Side-chain substitutions in a nanobody designed against alkylmercury lyase

The target is alkylmercury lyase from Mycobacteriales.

Target sequence: MMNLEILYVPGCPNAAVLDQRLRRAATGQPMELHIAHRVVEDVDRARVTGMAGSPTLLVDGRDPFAIPGQAPSLSCRLYPREDGGLDGAPSVAVLHEALFPLAARS

Starting nanobody, numbered sequentially rather than by an antibody scheme: EVQLVESGGGLVQPGGSLTLSCAASGSIPSNIVMAWYRQAPGKKRELVAGISSDGGTKYMDSVKGRFTISRDNAKNSVYLQMNSLRAEDTAVYYCAAIEIYPDGSVDYWGQGTLVTVSS

Computed backbone of the complex, before any changes:
């Protein structure tokens, strides 16, 4: 069982996109997912929850896309695409690798 | 439709600084993401930095700490401050505009401005 948290600001359209992509990324996998949605409305809540831009994914309490010097933020979080673009949430393929990394499958 | 006009490219010595500007005009969506890409000779075009309409930023690792992206929403302009320039930063730099929702492929490109870092 895997506990997922989607941290987001009110009105963020990319929270629903992230939820949808997480469910698609888990399709056909044996692991159960529990997805919680958490609204974060101020920088103090962003700091204590670990939201580094909206939306932020926590996989069992940890941000798999964390980078050095990451700061709490209420701004839109930008995720790079393999084709060179920018997205408001990680791709299905990127989410699959984050949820089910090859090393953890062994 | 969005039109993008870059300026500020030129020749600069290693360790030098340069500021690129991009002015956007036309029917600009409120959720537009502005970005700088670059393409060096013989290489694929790559993201340098992006900035959301509310100020969220993303940088490629090799430029983090040296380059700063910023935008002025009132002027519909985006800027790239490039410090501590290196020979490998030599490239044509392109302004780009991206409608992220629901997919974030680049929708509009500028014409490009050349940056040459050479002694």
């Amino acid at each position: 069982m895997m506990n997922l948290e989607i941290l987001y600001v009110p009105g963020c359209p990319n929270a629903a996109v992230l939820d949808q992509r997480l469910r698609r990324a888990a399709t056909g996998q044996p692991m159960e997912l529990h997805i919680a949605h958490r609204v974060v409305e101020d920088v103090d809540r962003a700091r204590v929850t670990g939201m580094a831009g909206s939306p932020t994914l926590l996989v069992d309490g940890r941000d798999p896309f964390a980078i050095p010097g990451q700061a709490p933020s209420l701004s839109c979080r930008l995720y790079p695409r393999e084709d060179g673009g920018l997205d408001g949430a990680p791709s299905v393929a990127v989410l699959h690798e984050a949820l089910f990394p090859l090393a953890a499958r062994s | 439709e969005v039109q993008l006009v870059e300026s500020g490219g030129g020749l600069v010595q290693p360790g030098g600084s340069l500021t690129l500007s991009c002015a956007a005009s036309g029917s600009i969506p409120s959720n537009i993401v502005m970005a700088w890409y670059r393409q060096a000779p013989g290489k694929k075009r790559e993201l340098v930095a992006g900035i959301s309409s509310d100020g969220g930023t993303k940088y490629m690792d090799s430029v983090k700490g040296r380059f700063t992206i910023s935008r002025d929403n009132a002027k519909n302009s985006v800027y790239l401050q490039m410090n501590s320039l290196r020979a490998e930063d030599t490239a044509v730099y392109y302004c780009a505009a991206i409608e992220i929702y629901p997919d974030g492929s680049v929708d509009y490109w500028g014409q490009g401005t050349l940056v040459t870092v050479s002694s």

All structures here are predicted, and every binding outcome is computed from them rather than measured.

1. Substituting S52→D, G55→P, I98→Y and P102→L in the nanobody gives a large predicted loss. In the starting design, S52 rests against target L78 and I98 against target L86, while G55 and P102 only graze the target. The variant has no reliable placement, so its contacts are unknown. A charge beside one leucine and a bulky ring beside the other may both fit poorly.

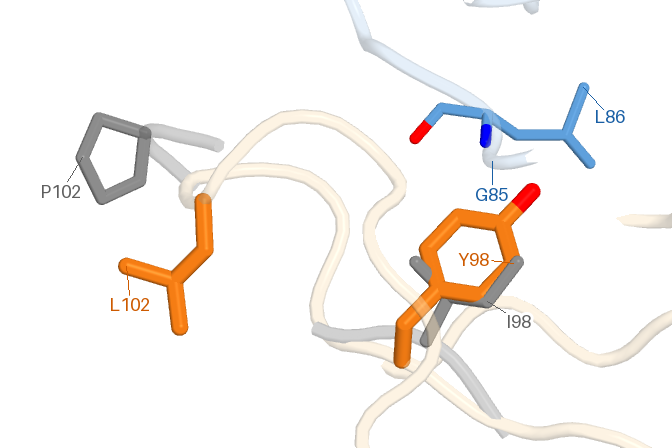
I98→Y and P102→L overlaid on the earlier pose near target G85 and L86, with old side chains gray, new ones orange and target residues blue. Each close-up shows one of several predicted models, with close polar atoms joined by dashes; the text goes by what most predictions agree on, which may be fewer bonds.

2. With G50→N, D54→I, G56→L and Y101→S, the design comes out far behind in the prediction. Binder D54 normally hydrogen-bonds with target S75 and the backbone of C76, and binder Y101 lies on target P13 and V17. Isoleucine has no polar side-chain atoms and serine has no ring, which could explain why no convincing pose emerges.

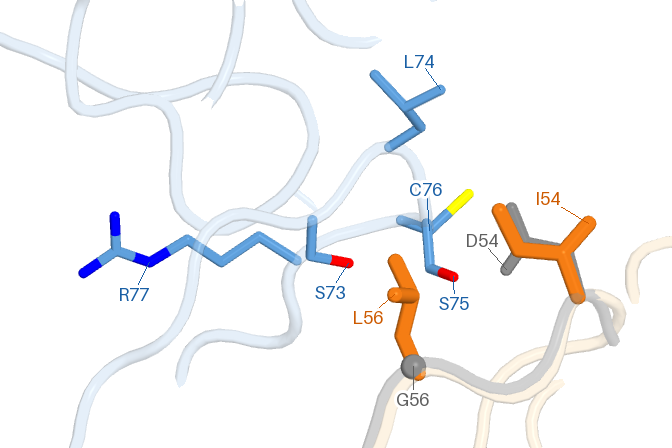
D54→I and G56→L on the earlier pose, beside target S73 through R77.

3. The pair V33→W and T57→I brings a large predicted loss. Binder V33, in CDR1, sits against target L78, which binder T57 only brushes. Tryptophan may be too big for the valine's space, though the variant's position is too uncertain to confirm that.

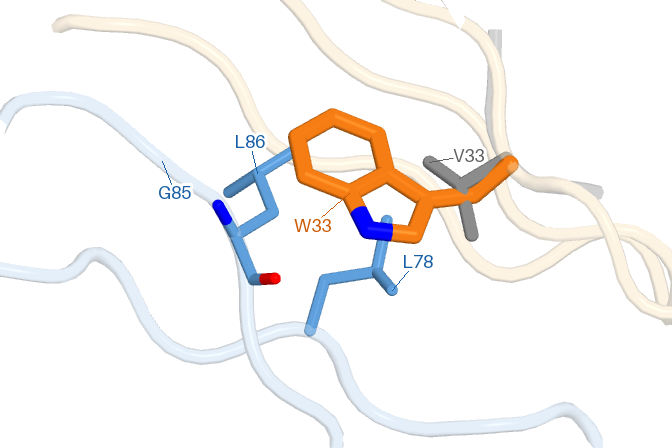
V33→W on the earlier pose, near target L78, G85 and L86.

4. Changing CDR2 with D54→L, G55→Q, T57→V and K58→W leaves the design far behind in the prediction. The substitutions remove the aspartate at target S75 and C76 and replace the flexible lysine lying along target L78 and P80. No dependable pose remains. As in step 2, losing a polar partner for the target backbone is a plausible cause.

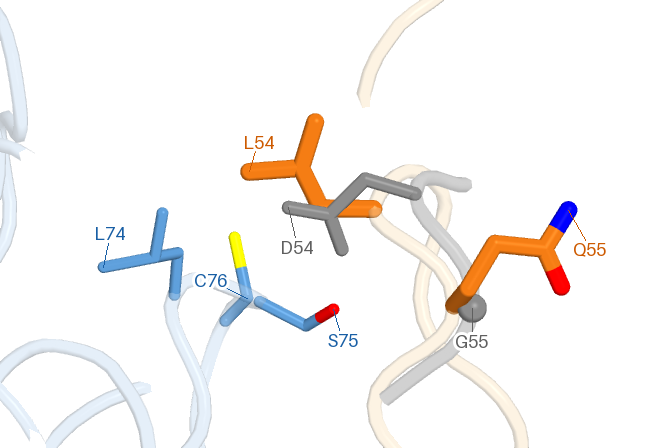
D54→L and G55→Q on the earlier pose, beside target L74, S75 and C76.

5. A large predicted loss follows G50→Q and I100→T. Binder G50 lightly touches target L78 and L86, and binder I100, in CDR3, leans on target D87 and G88. The new contacts cannot be assigned, but glutamine would bring polar bulk toward the leucines, while threonine offers less nonpolar surface than isoleucine.

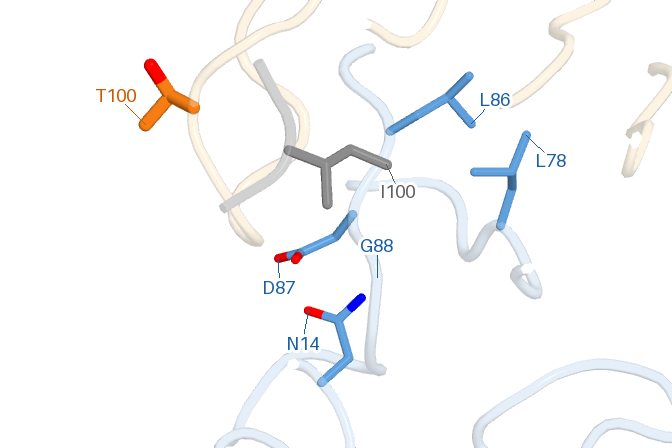
I100→T on the earlier pose, near target L86, D87 and G88.

6. Pairing G55→S with I100→T comes out behind in the prediction. Binder G55 only skims target S75, so trimming the isoleucine at target D87 and G88 may matter more, although the pose is again unresolved. The loss is smaller than in step 5, which shares I100→T, suggesting that glutamine at binder position 50 costs more than serine at 55.

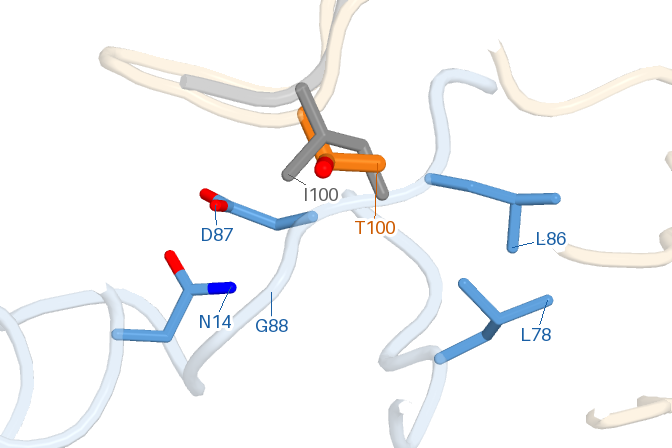
I100→T with target N14, L78 and L86 through G88.

7. The CDR3 substitutions I100→P, P102→T, D103→N and S105→R produce a predicted loss. In the parent sequence, S105 hydrogen-bonds to target R81 and D103 is in marginal contact with it. Removing an acid and adding a positive charge near that arginine could be repulsive, and moving the proline could reshape the loop. There is no trustworthy pose to distinguish these ideas.

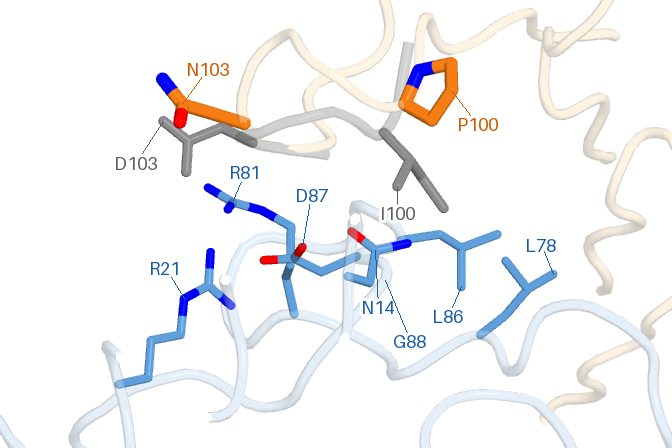
I100→P and D103→N with target residues including R21, R81 and D87.

8. Together, G56→R and D103→T come out far behind in the prediction. Binder G56 sits at the edge of contact with target S75, C76 and L78, and D103 is near target R81. The variant finds no clear binding position. Arginine may crowd the target loop, or CDR2 may need a backbone shape that glycine adopts easily.

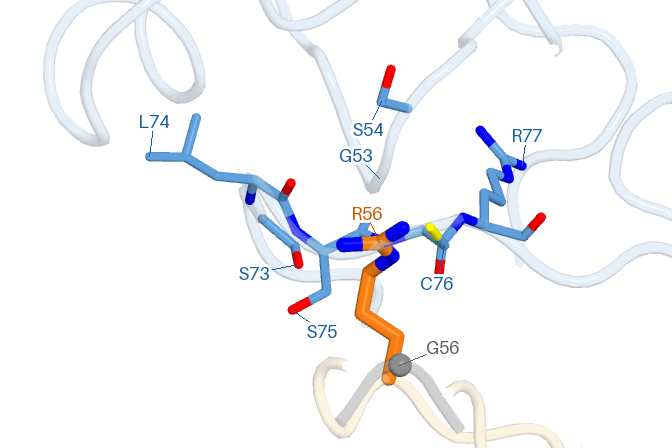
G56→R on the earlier pose, near target G53, S54 and S73 through R77.

9. Combining N31→D, T57→I, K58→Y and D107→Y gives a predicted gain, and this becomes the parent sequence. Where binder K58 met target L78 and P80, Y58 meets P80 and L86, a nonpolar surface that should suit an aromatic ring. Binder Y107 hydrogen-bonds to the backbone of target L86, whereas D107 had no persistent contact. Neither D31 nor I57 holds a steady contact, so the tyrosines are the likelier contributors, though neither is tested alone. Elsewhere, binder P102 picks up target V17, binder Y37 stops packing against target G84, and binder G104 loses its backbone hydrogen bond with target L86.

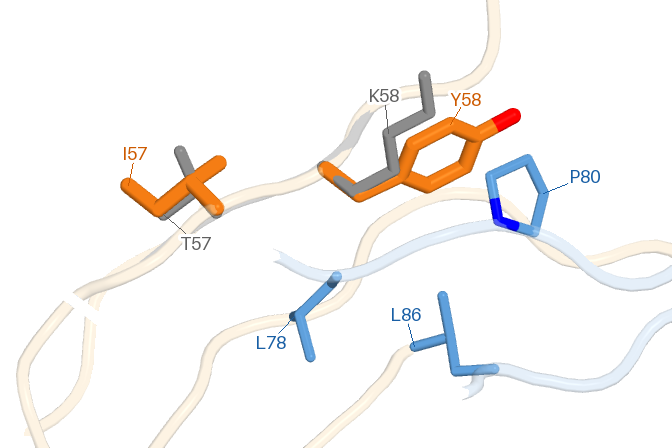
K58→Y and T57→I with target L78, P80 and L86.

10. The set G50→L, D54→L, G56→L and Y107→H comes out far behind in the prediction. Leucines replace two CDR2 glycines and the aspartate that bonds to target C76, and histidine may be too short to reach the backbone of target L86 as tyrosine does. With no credible pose, crowding and lost hydrogen bonds are both possible explanations.

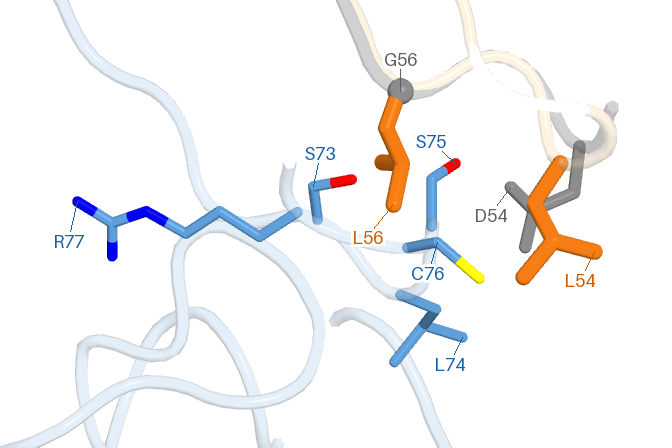
D54→L and G56→L on the earlier pose, beside target S73 through R77.

11. With S52→T and I100→L, the design comes out ahead in the prediction, and both substitutions join the parent sequence. Binder T52 keeps serine's contact with target L78 and adds C76, plausibly because its extra methyl group fills a small gap. Binder L100 rests on target D87 just as I100 did, so the contacts show no clear advantage there. Binder Y58 also gains target L78. Snugger packing around CDR2 is a reasonable reading, but the two substitutions are not separated.

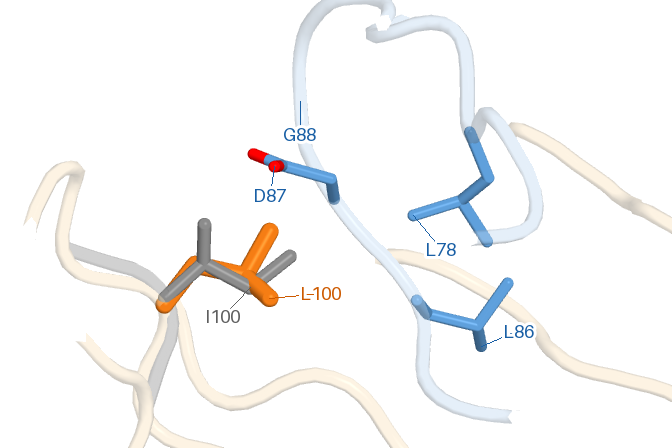
I100→L with target L78, L86, D87 and G88.

12. Introducing A35→F, G56→Q, L100→I and Y107→K causes a large predicted loss. Binder A35 only grazes target L86 and may lack room for a ring. The glycine near target S75 and C76 also goes, as does the tyrosine bonded to target L86, and the variant cannot be placed reliably. Isoleucine at binder position 100 was accommodated earlier, making it the least likely main cause.

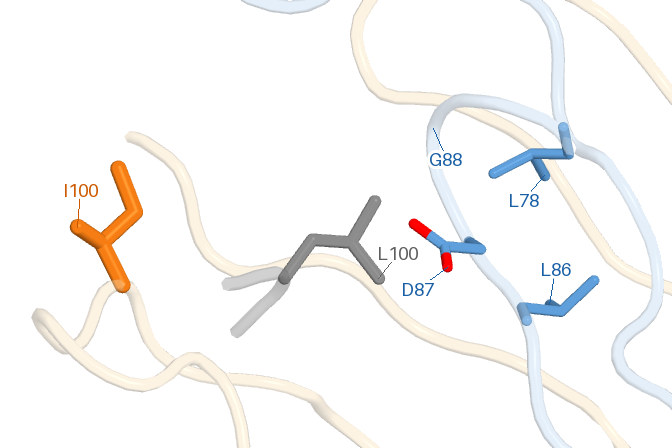
L100→I on the earlier pose, near target L78 and L86 through G88.

13. A predicted loss accompanies V33→W and S53→A. Binder W33 keeps valine's contact with target L78 and extends to L86 and D87, while position 53 has no lasting contact before or after. Binder Y37 regains packing against target G84, but binder Y58 loses target L86, and binder P102 loses both target V17 and a backbone hydrogen bond to target R21. The large ring appears to win its contacts at the expense of others.

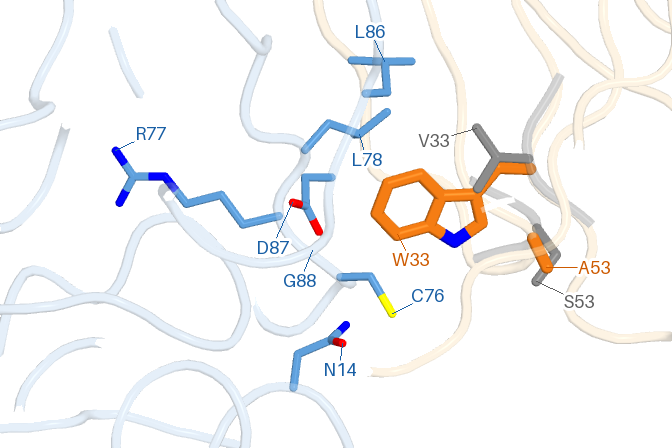
V33→W and S53→A with target residues including L78, L86 and D87.

14. The variant carrying G50→I, L100→F, S105→W and Y107→F falls far behind in the prediction. In the parent sequence, G50 and S105 lightly touch target L86, and L100 lies against target D87. All three grow, while phenylalanine at 107 lacks the hydroxyl that probably bonds to the target backbone. No firm pose results, perhaps because this region is overfilled.

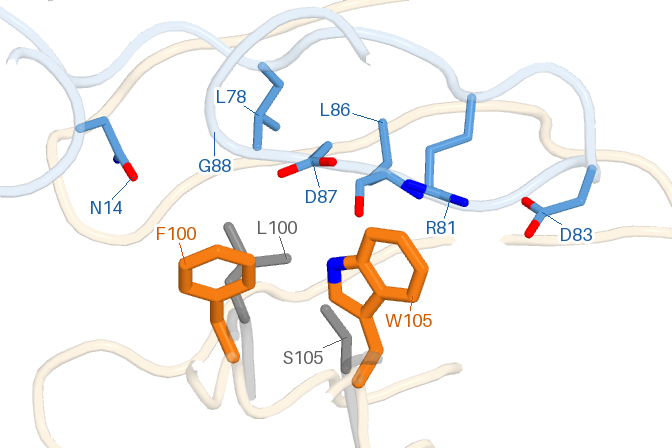
L100→F and S105→W on the earlier pose, near target R81, D83, L86 and D87.

15. Making V33→W alongside M34→F puts the design behind in the prediction. Binder W33 now reaches target D87 and G88 as well as L78, and F34, like the methionine, makes no stable target contact. Binder Y37 again gains packing on target G84, while binder Y58 loses target L86 and binder P102 loses target V17. Seeing the same trade as in step 13 points toward the shared tryptophan.

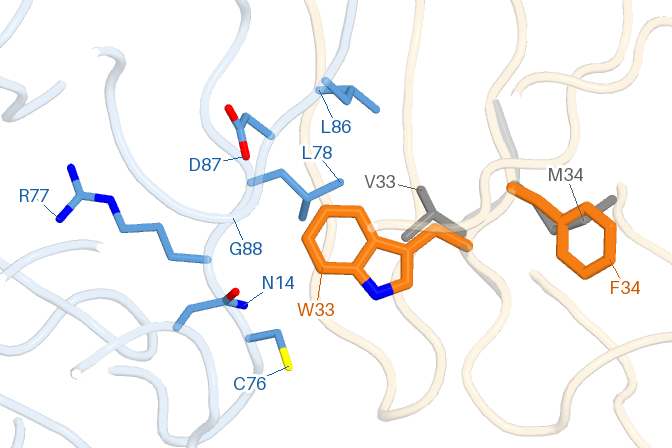
V33→W and M34→F with target residues including L78, D87 and G88.

16. For G50→R and Y107→H, the result is a large predicted loss. Arginine would put a long, charged side chain where glycine just meets target L78 and L86, and histidine may not keep tyrosine's hydrogen bond to target L86. Both ideas are inferences from the parent sequence, because the variant's pose is uncertain.

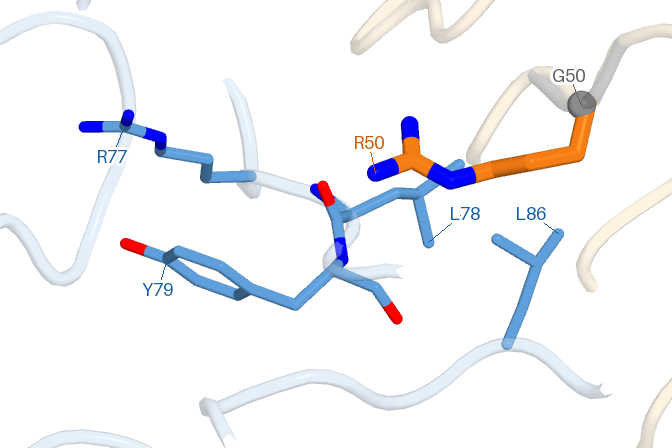
G50→R on the earlier pose, near target R77, L78, Y79 and L86.

17. Substituting G50→A, I51→M, G55→I and G56→N sends the design far behind in the prediction. All four original residues make only glancing contact around target S75, C76, L78 and L86, and the variant has no settled pose, so contacts explain little. Replacing three glycines at once may restrict the CDR2 backbone or block its close approach.

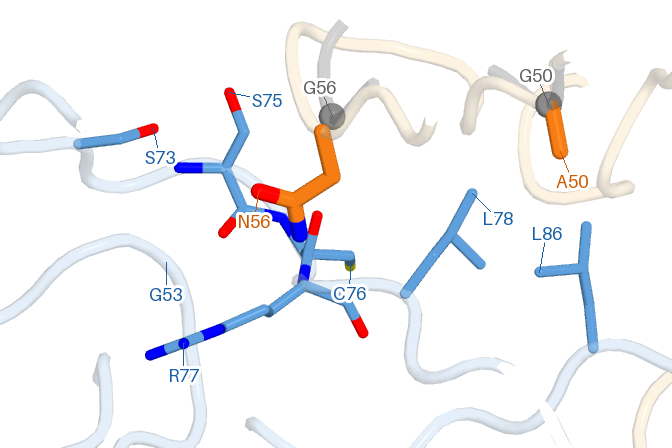
G56→N and G50→A on the earlier pose, near target S75, C76, L78 and L86.

The best design overall comes from step 11 and carries N31→D, S52→T, T57→I, K58→Y, I100→L and D107→Y. It comes out far ahead of the start in the prediction, with moderate confidence in the modelled interface.

Final sequence: EVQLVESGGGLVQPGGSLTLSCAASGSIPSDIVMAWYRQAPGKKRELVAGITSDGGIYYMDSVKGRFTISRDNAKNSVYLQMNSLRAEDTAVYYCAAIELYPDGSVYYWGQGTLVTVSS

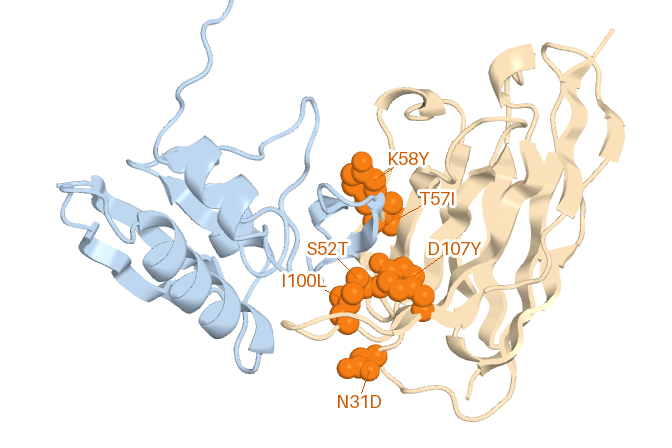
The whole final complex, with the target pale blue, the binder pale orange and side chains that differ from the start as orange spheres.

The predictions favor a binder that covers target L78, P80 and L86 with closely fitted, mostly nonpolar side chains. Binder V33 and T52 provide compact contacts at target L78, binder L47 and I98 provide aliphatic ones at target L86, and the ring of binder Y58 spans the patch. In CDR3, L100 lies against target D87, and P102 engages target V17 and R21. Polar binder residues bond to the surrounding target backbone: D54 to C76, Y37 to G84 and Y107 to L86.

The predictions disfavor tryptophan at binder position 33, aliphatic replacements for D54, and histidine, lysine or phenylalanine in place of Y107. They also favor keeping binder G50, G55 and G56, despite their light contacts. Every step changes several residues, so these preferences rest on recurring patterns rather than isolated tests.